# Shaping a minibinder for a PadR family regulator

How do you cover a surface that is partly greasy and partly charged? This site on a PadR family transcriptional regulator sets isoleucine, proline and methionine among polar groups, lysines and arginines. A 67-residue minibinder meets it mainly with its second and third helices.

Target sequence: MNESIGSLEETILLLVLVMQDEAYGVSVGEEYQKQTGKSISIPAIHTVLKRLEKKGFLTSTMGGATTERGGRKKRLFEITKSGYKIIADLRDTRNNLWKIAPQLNMA

Starting binder: SLREELEEIVEKLRKAKTEKEYERLFLQFLGIAQAMYATGDPELSKMAERAMDQVLKWVEERFMKNQ

The two are predicted to dock like this:
């Protein structure tokens, strides 16, 4: 019933959307640091990804083998329709509030 | 063997005290798990997946404040 997500979950879900077919634990962690400037451990990224998958906001498949790792497959994540909807709704709420917020004399 | 490597790294992860140490060991664990998936053997894949579930549960319990 209550399908809320936290700020970290929202960020990771957005990263998976942006990265499309390149999103796996290590790459998501690297992109997180690049985009936010914050550190997060790779195990913590994997925990969030698994949590989002359990909530139905992500799906995963085994794929993306590369020669750099001896052709080893990795678990690739993709956003679901439900996952897209929850972050789109959060975006829309935020945008609507900014539209009606008074402009303060900060500059 | 991959099975023995998996059992050894999981035990090291169980004993790890800091998140930094955990992350280093976790990267080794990922390599082993990925090799097990690559064999195509469903029993090895199942074993790796169960170990992943346990290892990530430890991350949540030990290093993450928000559940």
């Amino acid at each position: 019933m209550n399908e809320s997500i936290g700020s970290l979950e929202e960020t990771i879900l957005l990263l998976v959307l942006v990265m499309q077919d390149e999103a796996y634990g290590v790459s998501v962690g690297e992109e997180y640091q690049k985009q936010t400037g914050k550190s997060i451990s790779i195990p913590a990224i994997h925990t969030v990804l698994k949590r989002l998958e359990k909530k139905g906001f992500l799906t995963s498949t085994m794929g993306g083998a590369t020669t750099e790792r001896g052709g080893r497959k990795k678990r690739l994540f993709e956003i679901t329709k439900s996952g897209y909807k929850i972050i789109a709704d959060l975006r829309d709420t935020r945008n609507n509030l900014w539209k009606i917020a008074p402009q303060l004399n900060m500059a | 063997s991959l099975r023995e490597e998996l059992e050894e790294i999981v035990e090291k992860l169980r004993k790890a005290k800091t998140e930094k140490e955990y992350e280093r060991l976790f990267l080794q664990f990922l390599g082993i798990a990925q090799a097990m998936y690559a064999t195509g053997d469903p029993e090895l894949s199942k074993m790796a997946e169960r170990a992943m579930d346990q290892v990530l549960k430890w991350v949540e319990e030990r290093f993450m404040k928000n559940q």

All structures and binding changes here are computed, with nothing measured at the bench. Each round mutates the incumbent, the best binder so far. Target residues are marked as such; all others are the binder's.

## Round 1

Might F26->D with E49->K be expected to weaken binding? Yes, far poorer binding is expected. In helix 2, F26 lies against target I42, P43 and H46, while E49 in helix 3 forms a salt bridge with target R75. The variant cannot be placed reliably; charging a nonpolar contact and reversing a paired charge could both contribute.

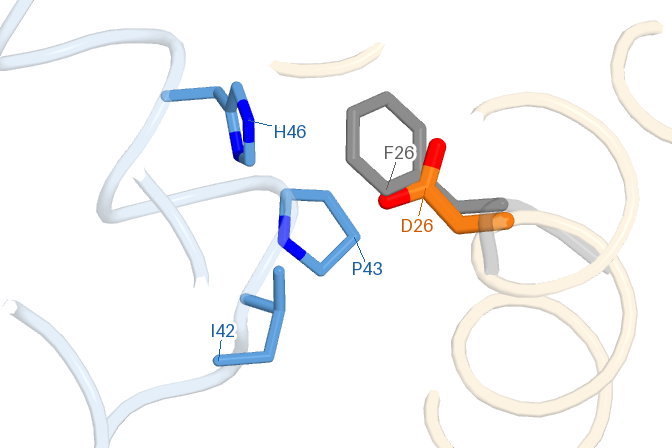
F26->D overlaid on the earlier pose, with the old side chain gray, the new orange, and target I42, P43 and H46 blue. The close-ups each come from a single predicted structure, whose polar contacts are dashed; the discussion ignores those that don't recur across predictions.

## Round 2

Is binding preserved with L30->F and E49->S? No, predicted binding is reduced. L30 in helix 2 rests on target H46, and serine lacks E49's charge for target R75. Crowding or lost attraction is plausible, but the variant's placement is uncertain.

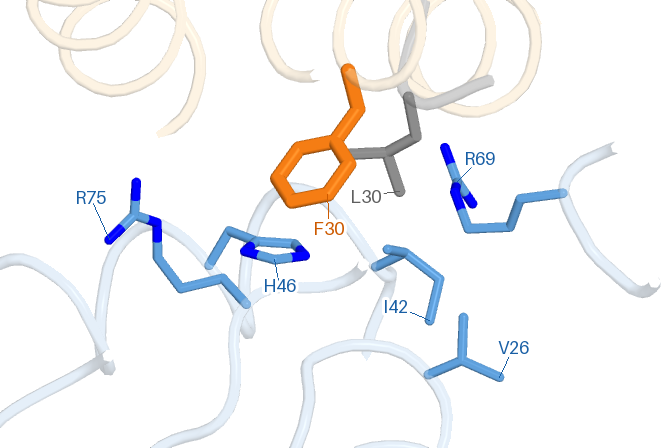
L30->F near target V26, I42, H46, R69 and R75.

## Round 3

Is Q34->Y with L56->G positive, negative or null for affinity? Negative, by prediction. Q34 touches target R72, and L56 meets target H46, T47 and K50. No dependable arrangement emerges to explain the loss, though glycine removes a nonpolar side chain and may loosen helix 3.

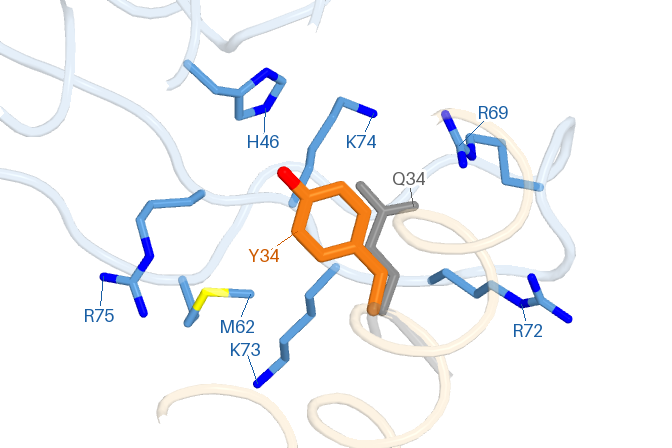
Q34->Y overlaid on the earlier pose, near target M62, R72, K73 and R75.

## Round 4

Might L27->Y bind more poorly? No, predicted binding is similar, and the starting design stays. Tyrosine keeps leucine's contact with target I42, suggesting room for a ring here, although Q34 leaves target R72.

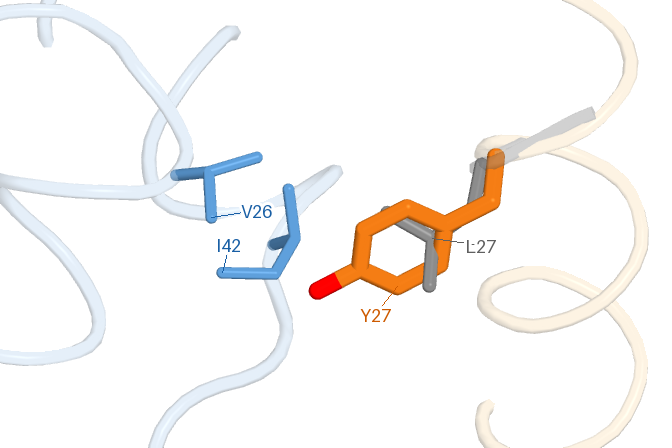
L27->Y beside target V26 and I42.

## Round 5

Does binding hold with Q34->S and V59->H? It is predicted to improve, making this the incumbent. Position 34 trades contact with target R72 for a hydrogen bond to the target K73 backbone. H59 keeps valine's contact with target P43, reaches target A44 and hydrogen-bonds to target S41. Either new polar bond could help. Meanwhile, L56 gains contact with target P43 as Y22 loses it.

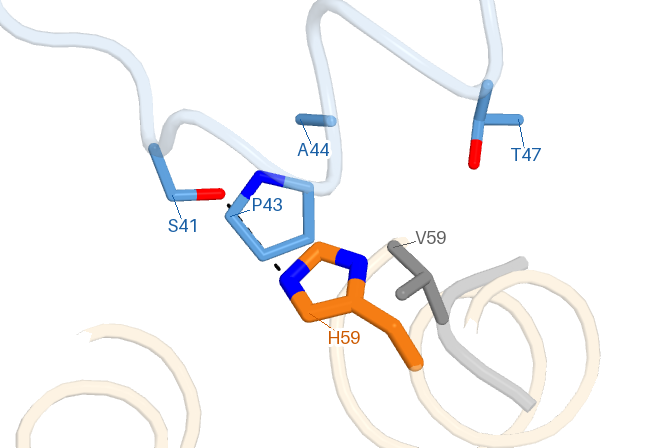
V59->H among target S41, P43, A44 and T47.

## Round 6

How would you rate R62->A for affinity? Positive in the prediction, so it is kept. Neither side chain at this helix 3 position consistently touches the target, so contacts do not explain the gain.

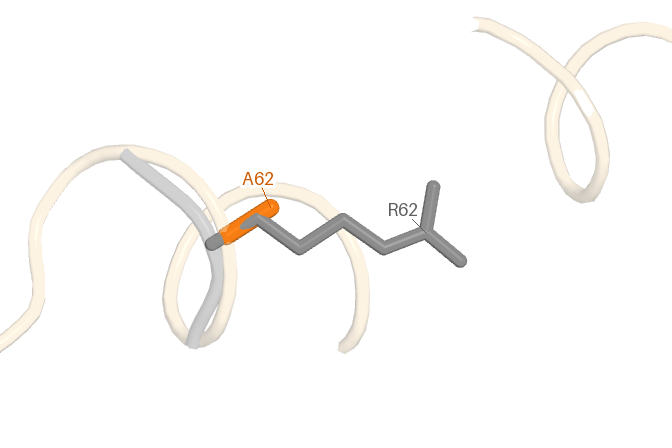
R62->A, with no target residue close enough to draw.

## Round 7

Would L30->F alone weaken binding? Yes, a large loss is predicted. The ring still meets target H46, but S34 loses its bond to target K73 and Y37 leaves target M62. The extra bulk may push this stretch of helix 2 away.

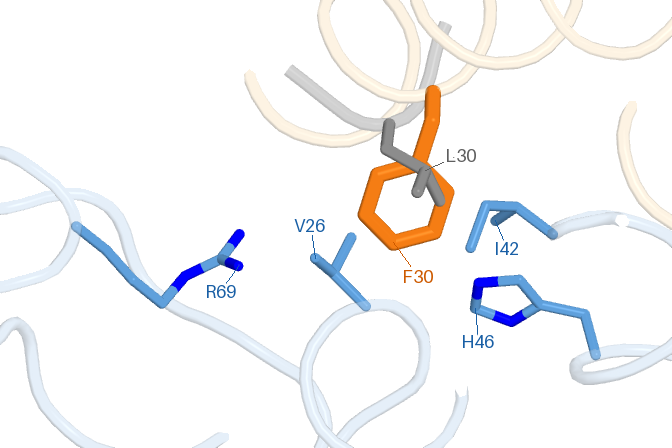
L30->F beside target V26, I42, H46 and R69.

## Round 8

Is binding preserved with A33->S and Y37->H? Preserved and improved, as modelled, and both carry forward. Position 33 has no lasting target contact before or after. H37 retains target M62 and adds target K73, while E49 loses a salt bridge to target K50. The smaller ring may fit better, but neither mutation is tested alone.

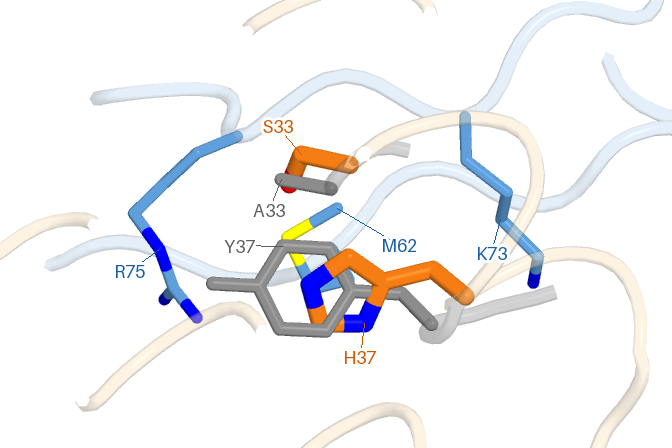
Y37->H and A33->S with target M62, K73 and R75.

## Round 9

Is E60->K positive, negative or null? Null for predicted affinity, so E60 stays. Its salt bridge from helix 3 to target R51 gives way to neighbouring positive charges, and H37 leaves target K73. E49 regains its pairing with target K50, which may compensate.

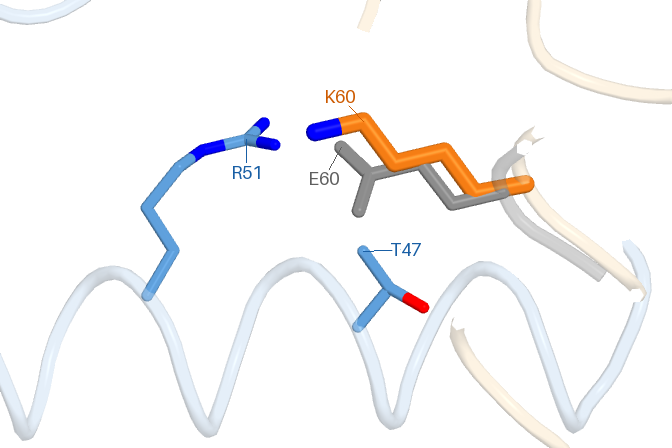
E60->K near target T47 and R51.

## Round 10

Might the reversions S34->Q and H37->Y weaken binding? Yes, poorer binding is expected. Glutamine only grazes target R72, K73 and K74, giving up serine's hydrogen bond, and tyrosine keeps target M62 but loses target K73. M52 also leaves target H46. The smaller pair seems better suited to this strand region.

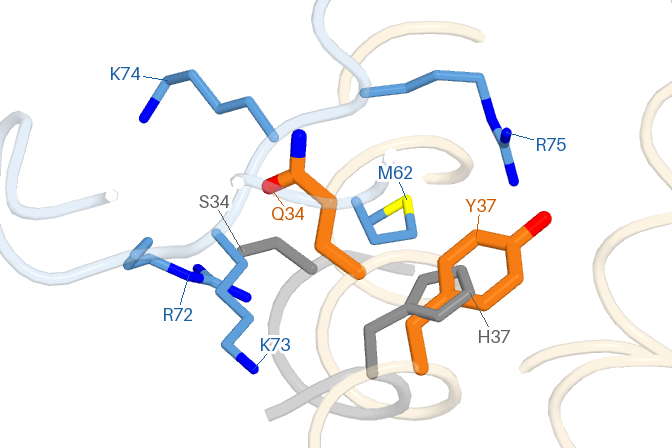
S34->Q and H37->Y near target M62, R72, K73, K74 and R75.

## Round 11

Does binding hold with Y22->F? It is predicted to improve, and F22 joins the incumbent. Tyrosine only brushes target P43, whereas phenylalanine settles against it. Removing the hydroxyl probably lets this helix 2 ring sit more comfortably on the nonpolar proline.

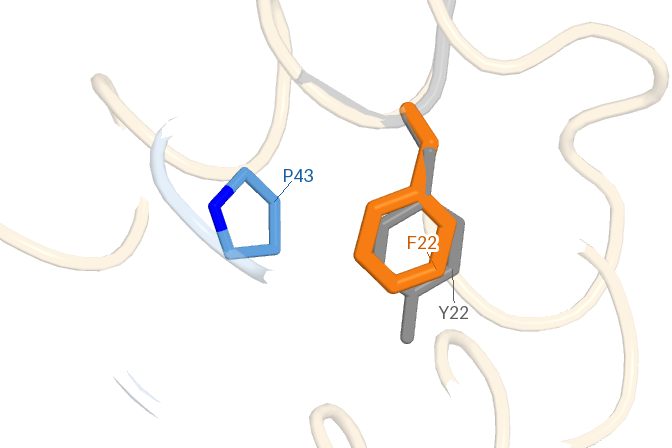
Y22->F beside target P43.

## Round 12

How would you rate L27->Q with L56->I? Strongly negative for predicted affinity. Polar glutamine scarcely reaches target I42, and isoleucine keeps target H46 and K50 but loses target P43. E19's packing against target S41 and E23's hydrogen bond to the target I42 backbone also disappear. Both mutations may erode the fit around this nonpolar patch.

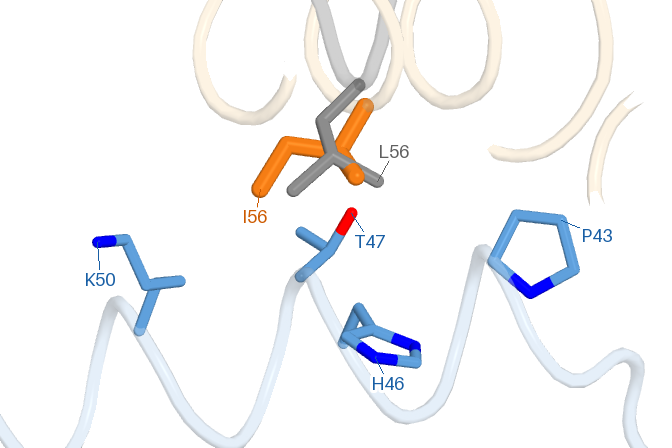
L56->I among target P43, H46, T47 and K50.

## Round 13

Might L27->T bind more poorly? Yes, weaker binding is expected. Threonine loses the contact with target I42 that both leucine and tyrosine make, probably because it is too short.

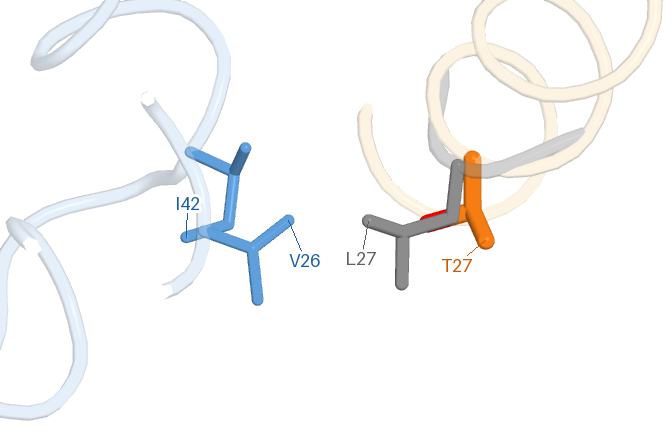
L27->T near target V26 and I42.

## Round 14

Is binding preserved with F22->Y and F26->L? No, predicted binding falls sharply, and the complex has no trustworthy geometry. Both phenylalanines cover target P43, with F26 also spanning target I42 and H46. Tyrosine reverses round 11, and leucine may cover too little, but their shares cannot be separated.

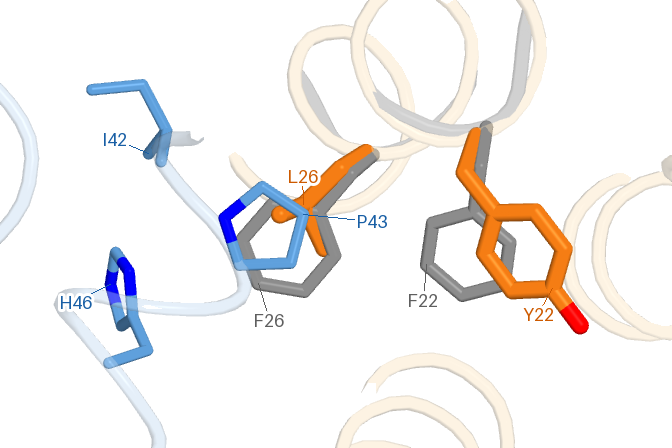
F26->L and F22->Y overlaid on the earlier pose, with target I42, P43 and H46.

## Round 15

Is H59->W with M64->V positive, negative or null? Strongly negative, as computed. Tryptophan touches target S41 and P43 but lacks histidine's hydrogen bond and contact with target A44. In the loop after helix 3, valine loses methionine's reach to target A44 and T47. E19 also parts from target S41. Excess bulk at 59 and insufficient length at 64 may both matter.

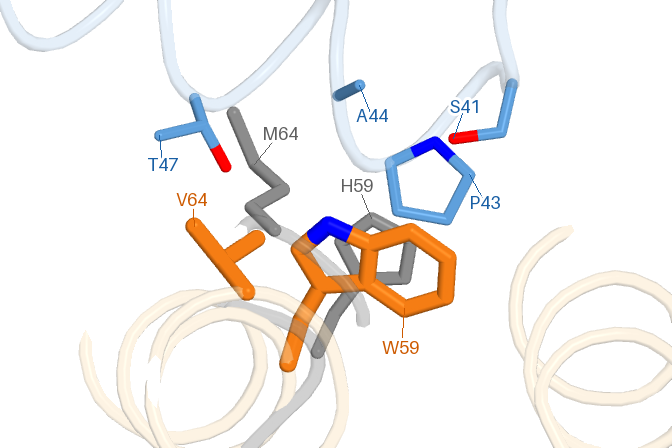
H59->W and M64->V with target S41, P43, A44 and T47.

## Round 16

Would D53->W weaken binding? Yes, poorer binding is predicted. A salt bridge from helix 3 to target K50 becomes simple packing, and M52 leaves target H46. A ring against this lysine seems a poor substitute for an opposite charge.

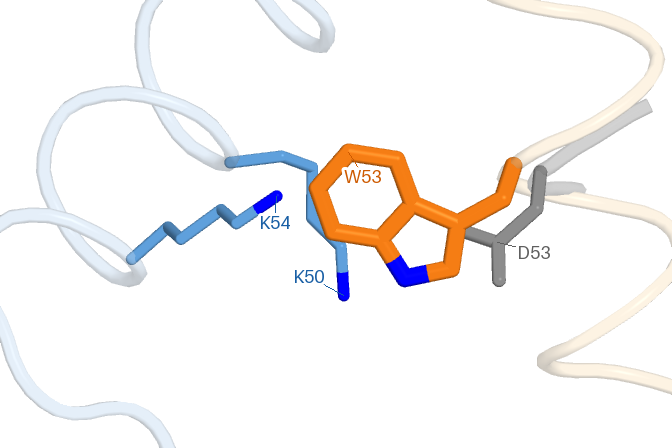
D53->W near target K50 and K54.

## Round 17

Does binding hold with E49->L and D53->I? No, it is predicted to drop steeply. The salt bridges to target R75 and K50 vanish: L49 finds no stable partner, and I53 only skims the lysine. M52 again leaves target H46. These basic residues appear to favor acidic partners over nonpolar ones.

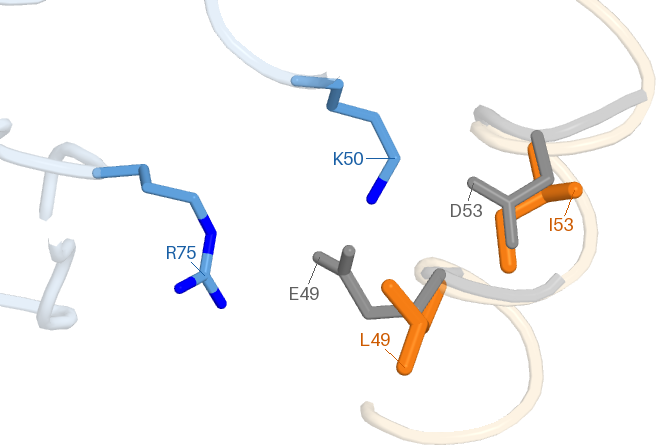
E49->L and D53->I with target K50 and R75.

## What this target wants

The best design is the incumbent from round 11, carrying Y22->F, A33->S, Q34->S, Y37->H, V59->H and R62->A. Its interface is confidently modelled, and it is predicted to bind far better than the start.

Final binder: SLREELEEIVEKLRKAKTEKEFERLFLQFLGISSAMHATGDPELSKMAERAMDQVLKWHEEAFMKNQ

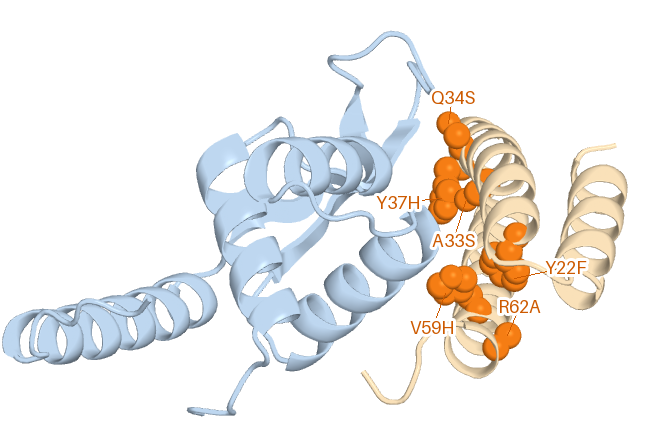
The final complex, with the target pale blue, the binder pale orange and side chains changed from the start as orange spheres.

The predictions favor a fitted nonpolar cover over target I42, P43 and H46: phenylalanines at 22 and 26, leucines at 30 and 56, methionine at 52, and leucine or tyrosine at 27. M64 extends it to target A44 and T47.

Around that cover, they favor hydrogen bonds from E19 and H59 to target S41, and from E23 and S34 to the target backbone at I42 and K73 respectively, with H37 against target M62. Acids at 49 and 53 suit target R75 and K50, whereas the charge at 60 appears less important.

They disfavor extra bulk at 30, short or polar substitutes such as threonine at 27, and nonpolar replacements for the acids at 49 and 53. Replacing F26, L56, H59 or M64 also looks risky, although that evidence comes only from paired mutations.